# Side-chain changes in a minibinder against a 6-methylsalicylic acid synthase carrier domain

The target was the carrier domain of 6-methylsalicylic acid synthase from Penicillium terrestre. Its site comprised helices and adjoining loops bearing both nonpolar and charged side chains.

Target sequence: EYVLVVVKKCVSTTLSIPEDEVDETVALPEMGMDSVMTVNFRMSLQQTLTVSVGPTLVWKYPTVHHLVEYFCQVL

Starting minibinder, 92 residues: SLISPEDAVEAFARLVSEDGEDADDESFVVERDGRRLTAFEALLDLAAAPTSEELRRIVRALKRYAEENPPKSEVGRAIIRQFLSDYERRLQ

Folding the sequences together gives this model.
């Protein structure tokens, strides 16, 4: 799906890892995303999806799978 | 860093106090050099490159705040844990 591709690309860019290494079920902090990177990732999602993203959203939905489910419901 | 340790703790407190629902809007501001910063902007400013002494003060203040005002939600607790972990790592 389009949302899945976008979210994975944003994770890949934020963590500087290949997209195929982005595990959709692993928590982003476990993949190496620290607090500053999480804030930057939120901004990237907001710009790419053209939607307001709350500052704590990534902590509420800490995996790619959960984020995709969330965005599919609100988009 | 343009933000004091006390301002950083206050920004953190506001970020976690409402489970973060509206922490990045106009409801929280810290004035710095004539600019108004949201809680997230303040934390980004802090994260840029504070001195080790400033960072130690922030970690102490944040730990004390969290002990006296435990976050009520898992989201708030997760935010506190991650920022503290990251800051302590930078001190090493």
């Amino acid at each position: 799906e389009y949302v899945l591709v976008v979210v994975k690309k944003c994770v890949s860019t934020t963590l500087s890892i290949p997209e195929d290494e982005v595990d959709e079920t692993v928590a982003l902090p476990e993949m190496g995303m620290d607090s500053v990177m999480t804030v930057n990732f939120r901004m990237s999602l907001q710009q790419t999806l053209t939607v307001s993203v709350g500052p704590t959203l990534v902590w509420k939905y800490p995996t790619v799978h959960h984020l995709v489910e969330y965005f599919c419901q609100v988009l | 860093s343009l933000i004091s340790p006390e301002d950083a703790v206050e920004a953190f407190a506001r970020l976690v106090s409402e489970d973060g629902e509206d922490a990045d809007d106009e409801s929280f501001v810290v004035e710095r050099d004539g600019r108004r910063l949201t809680a997230f902007e303040a934390l980004l400013d802090l994260a840029a490159a504070p001195t080790s002494e400033e960072l130690r003060r922030i970690v102490r203040a944040l730990k004390r705040y969290a002990e006296e005002n435990p976050p009520k939600s898992e989201v708030g607790r997760a935010i506190i844990r991650q920022f503290l972990s990251d800051y302590e790592r930078r001190l090493q």

Every structure and outcome here reflects a computed view of the interface, not a laboratory measurement.

Initially, binder helix 4 lay along target Asp34, Ser35, Trp59 and Lys60, helix 2 met target Val39 and Pro55, and helix 1 and the following loop reached target Thr56. Each design was made from, and compared with, the best so far, termed the reference.

## F83Y

In the F83Y variant, the predicted interaction with the target was greatly weakened. Phe83, on binder helix 4, had rested against target Ser35 and Trp59, and the tyrosine design could not be placed reliably. The added hydroxyl may have lacked room or a polar partner.

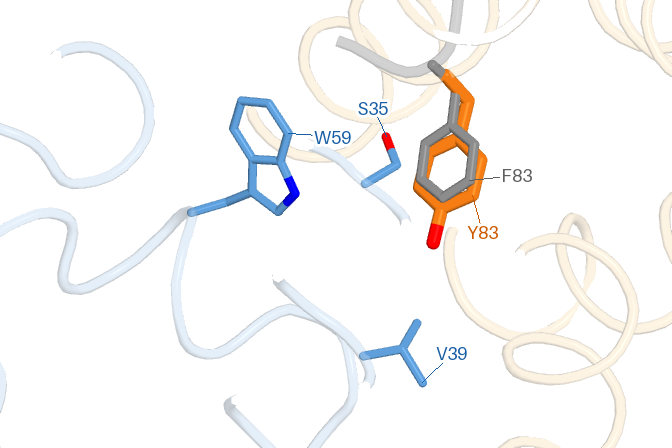
F83Y, with the old side chain in gray, the new one in orange, and target Ser35, Val39 and Trp59 in blue. Dashes in these pictures mark polar contacts in a single prediction; only those that persist from model to model count as bonds in the text.

## E10R+A78R

When E10R+A78R was introduced, the computed verdict for binding was improvement. On binder helix 4, Ala78 had only grazed target Trp59, whereas Arg78 hydrogen-bonded to its backbone and lay against both it and target Pro62. Position 10, on helix 1, made no lasting contact in either form. Binder Asp19 and Gln82 lost their hydrogen bonds to the target. Arg78 seemed the likelier contributor, although this design did not separate the changes. Both were carried forward.

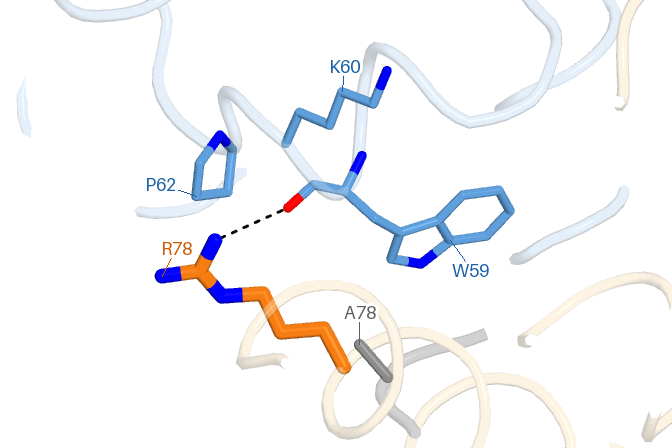
A78R with target Trp59, Lys60 and Pro62.

## A48R

Modelling of A48R indicated essentially unaltered binding. Ala48, on binder helix 2, had no persistent contact, and arginine merely brushed target Val36, while binder Gln82 gained contact with target Ser35. The position appeared peripheral, and the change was not kept.

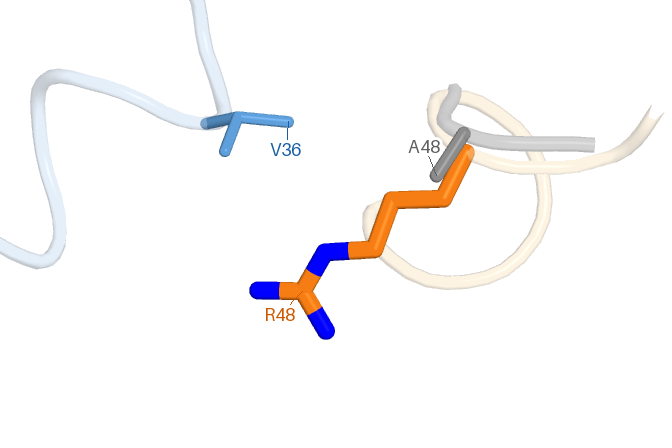
A48R with target Val36.

## F83H

Following F83H, the target was predicted to be bound far worse than by the reference. Binder Phe83 had contacted target Ser35 and Trp59, but the smaller, more polar histidine gave no dependable complex. Together with F83Y, this suggested a need for a wholly nonpolar ring.

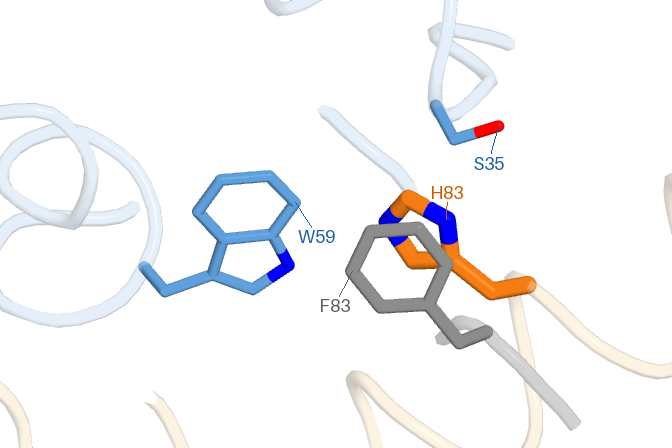
F83H with target Ser35 and Trp59.

## Q82I

The Q82I variant lost much of its predicted affinity. Gln82, on binder helix 4, had lain against target Asp34 and Trp59, and with isoleucine the binding mode became uncertain. A flexible amide probably suited this partly charged surface better than a branched hydrocarbon.

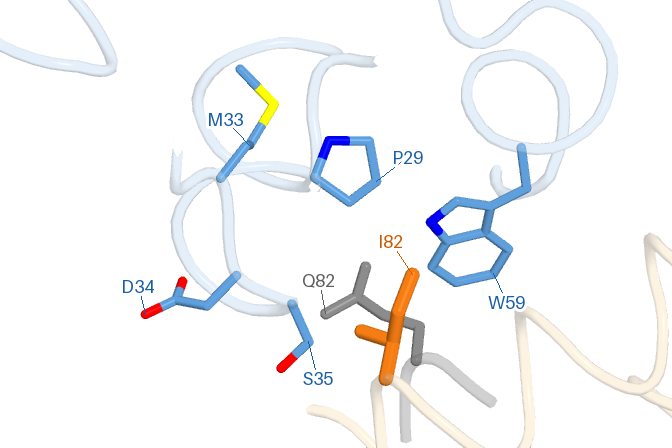
Q82I with target Pro29, Met33, Asp34, Ser35 and Trp59.

## D86N

As for D86N, the binder ended up with far worse modelled binding. Asp86, on binder helix 4, had touched target Asp34 and hydrogen-bonded to the backbone and side chain of target Ser35. The asparagine design had no reliable placement. Ser35 begins a target helix, where exposed backbone NH groups typically favor a carboxylate, which may explain why a neutral amide of similar size did not substitute.

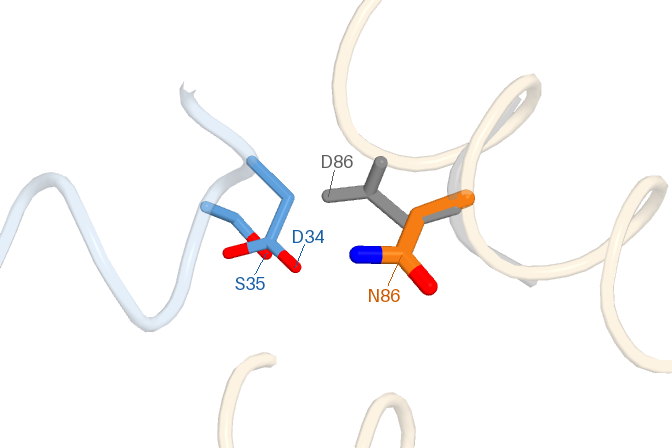
D86N, superimposed on the reference pose, with target Asp34 and Ser35.

## R78W

In the R78W variant, the computed interaction was much weaker. Binder Arg78 had bonded to the backbone of target Trp59 and reached target Pro62, whereas tryptophan left the complex poorly defined. A rigid, bulky ring presumably could not reproduce arginine's reach and hydrogen-bond geometry.

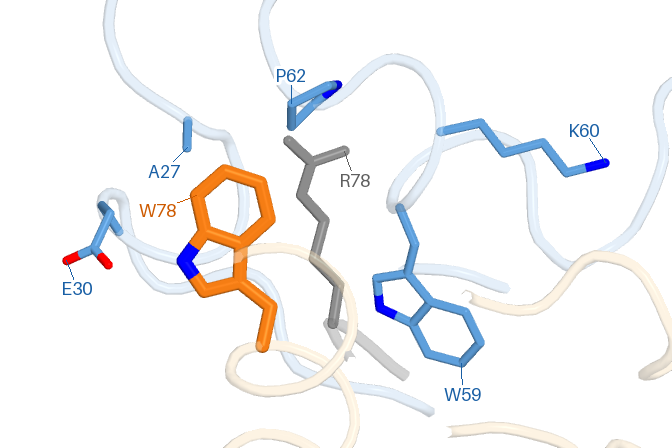
R78W with target Ala27, Glu30, Trp59, Lys60 and Pro62.

## D86L

With D86L introduced, the predicted verdict was severe impairment. No trustworthy arrangement of the two proteins emerged. Leucine cannot form the hydrogen bonds that binder Asp86 made to target Ser35, and these apparently mattered more than any repulsion from target Asp34.

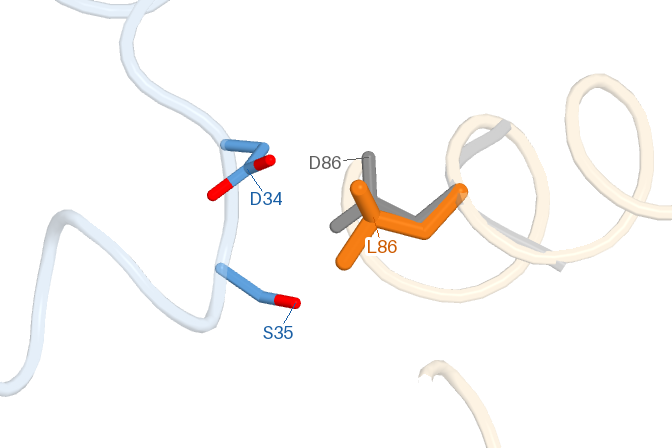
D86L, superimposed on the reference pose, with target Asp34 and Ser35.

## T51P

Model output for T51P showed improved binding. Neither residue at this binder loop position engaged the target consistently, so contacts did not explain the gain. Proline may have stiffened the loop. This design became the reference.

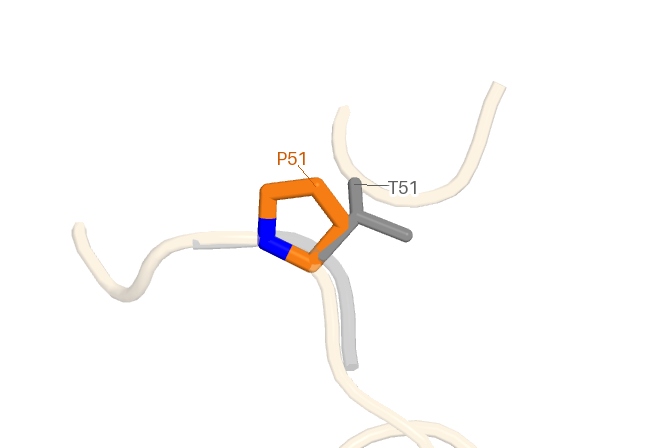
T51P, with no target residue near enough to draw.

## S73G

Following S73G, the target was expected to be bound better than by the reference. Both serine and glycine, in the binder loop before helix 4, lacked stable target contacts. Elsewhere, binder Gly20 gained a backbone hydrogen bond to target Thr56. Glycine's conformational freedom may have acted indirectly, and the change was retained.

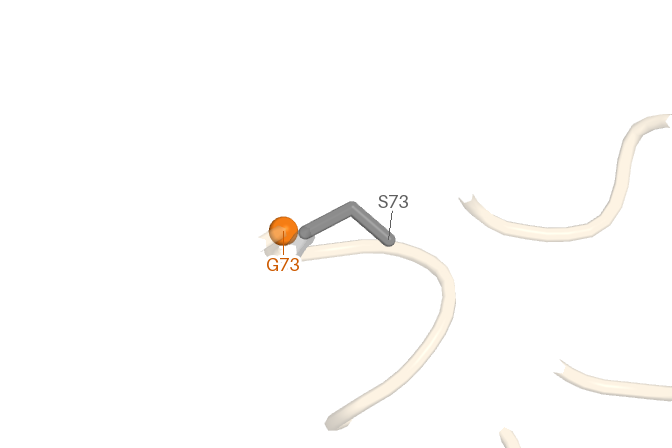
S73G, with no target residue within drawing range.

## I79W+D86N

The I79W+D86N variant suffered a large loss of predicted affinity. On binder helix 4, Ile79 had sat against target Thr56 and Trp59, and Asp86 had bonded to target Ser35. The new design could not be positioned with confidence. Because D86N alone had been very damaging, the effect of I79W remained unknown.

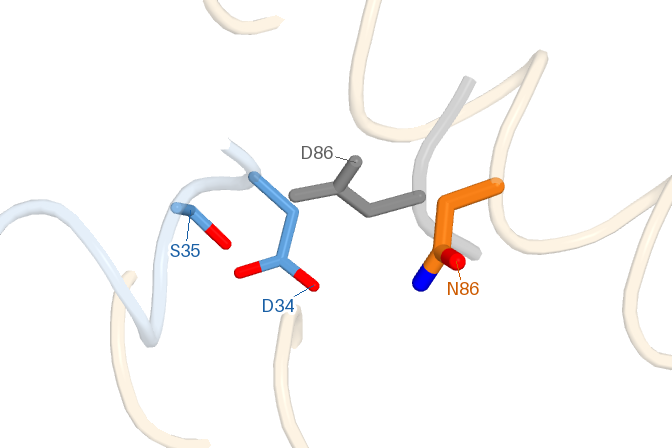
D86N from the paired change, superimposed on the reference pose, with target Asp34 and Ser35.

## A23W

As for A23W, the binder ended up binding worse in the model. Ala23, in a binder loop, had fitted against target Pro55, whereas tryptophan only skimmed target Thr56. Binder Gly20 lost its bond to Thr56 and binder Asp24 its contact with Pro55, suggesting that the bulk displaced the loop.

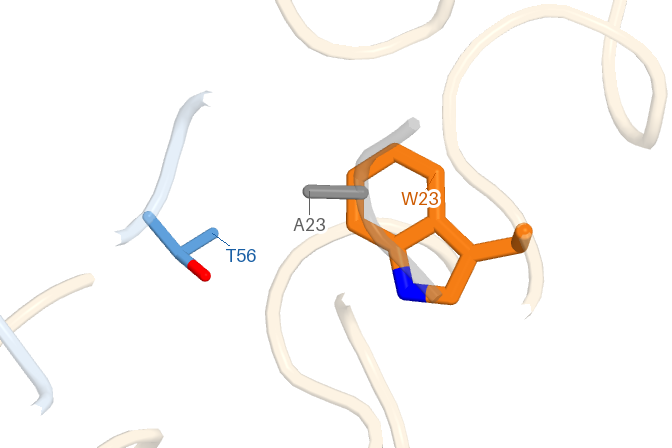
A23W with target Thr56, the old binder superimposed on the new pose.

## F40Q

In the F40Q variant, the modelled interaction was weakened. Phe40, on binder helix 2, had spanned target Val39, Pro55 and Trp59. Glutamine kept only Pro55 of these and hydrogen-bonded to target Arg42, while binder Asp24 parted from Pro55. The new bond apparently did not repay the lost nonpolar contact.

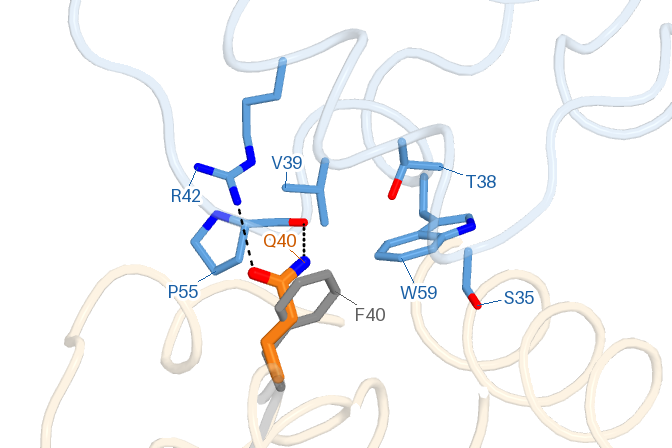
F40Q with target Ser35, Thr38, Val39, Arg42, Pro55 and Trp59.

## F40P

When F40P was introduced, the computed verdict was strong impairment. Proline retained target Pro55 but not Val39 or Trp59. Binder Gln82 regained a hydrogen bond to the target Met33 backbone, but binder Gly20 lost its bond to target Thr56, and binder Glu21 its salt bridge to target Lys60. Besides covering less surface, proline may have distorted helix 2.

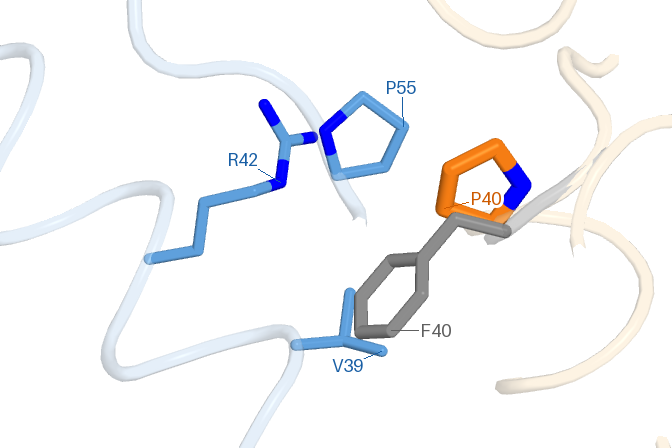
F40P with target Val39, Arg42 and Pro55, the old binder superimposed on the new pose.

## R78S

Modelling of R78S indicated impaired binding. Serine still touched target Trp59 but neither bonded to its backbone nor reached target Pro62. Binder Gly20 also lost its bond to target Thr56, although binder Arg89 gained a salt bridge to target Asp34. This single change supported a contribution from Arg78 itself.

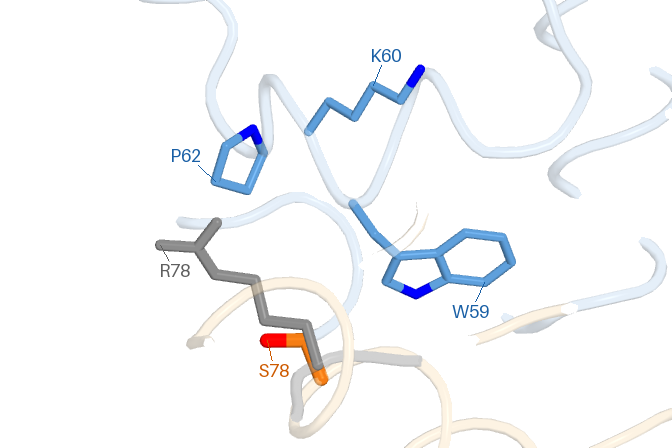
R78S with target Trp59, Lys60 and Pro62.

## F40W

Following F40W, predicted binding was far worse than for the reference. Tryptophan still met target Pro55 and Trp59 but not Val39. Binder Leu44 lost target Val36, and binder Ile79 lost target Thr56, so the larger ring may have pushed neighboring side chains off the surface.

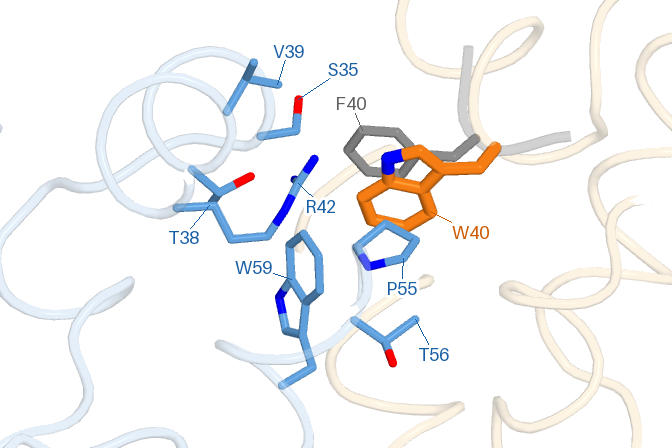
F40W with nearby target residues, including Val39, Pro55, Thr56 and Trp59.

## L44A

The L44A variant lost a great deal of computed affinity. Leu44, on binder helix 2, had covered target Ser35, Val36 and Val39, which alanine scarcely reached. Shortening the side chain probably left this largely nonpolar patch underfilled.

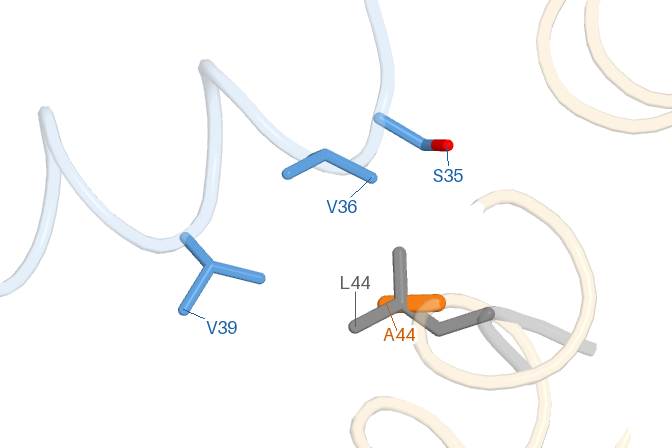
L44A with target Ser35, Val36 and Val39.

## E10R+T51P+S73G+A78R

The best design carried E10R+T51P+S73G+A78R. It was predicted to bind far better than the starting design, and its interface was modelled with confidence.

Final sequence: SLISPEDAVRAFARLVSEDGEDADDESFVVERDGRRLTAFEALLDLAAAPPSEELRRIVRALKRYAEENPPKGEVGRRIIRQFLSDYERRLQ

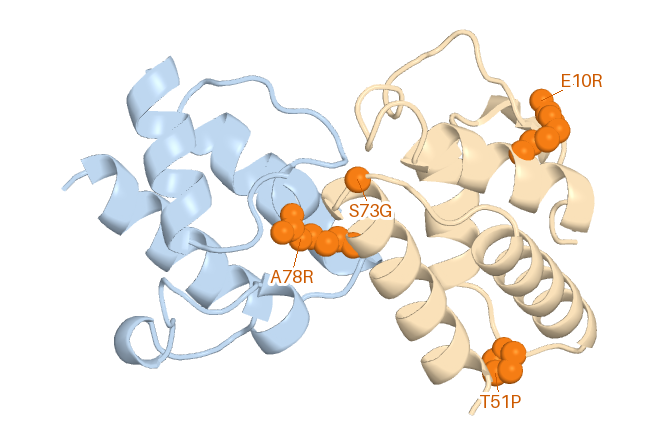
The final complex, with the target in pale blue, the binder in pale orange and side chains differing from the start as orange spheres.

The predictions favored closely fitted nonpolar side chains on the binder: Phe40 across target Val39, Pro55 and Trp59, Leu44 over target Ser35, Val36 and Val39, and Phe83 against target Ser35 and Trp59. Around these they favored polar binder residues: the Asp86 carboxylate at target Ser35, Gln82 beside target Asp34 and Trp59, and a long Arg78 reaching the Trp59 backbone. In the binder loops, they preferred a small Ala23 against target Pro55, and Pro51 and Gly73 outside the contact surface. Binder Glu21, Val75 and Ile79 also lined the interface but were not changed individually.

The models argued against polar rings at binder position 83, isoleucine at 82, neutral replacements at 86, serine or tryptophan at 78, truncation at 44, bulk at 23, and a polar, helix-breaking or oversized residue at 40.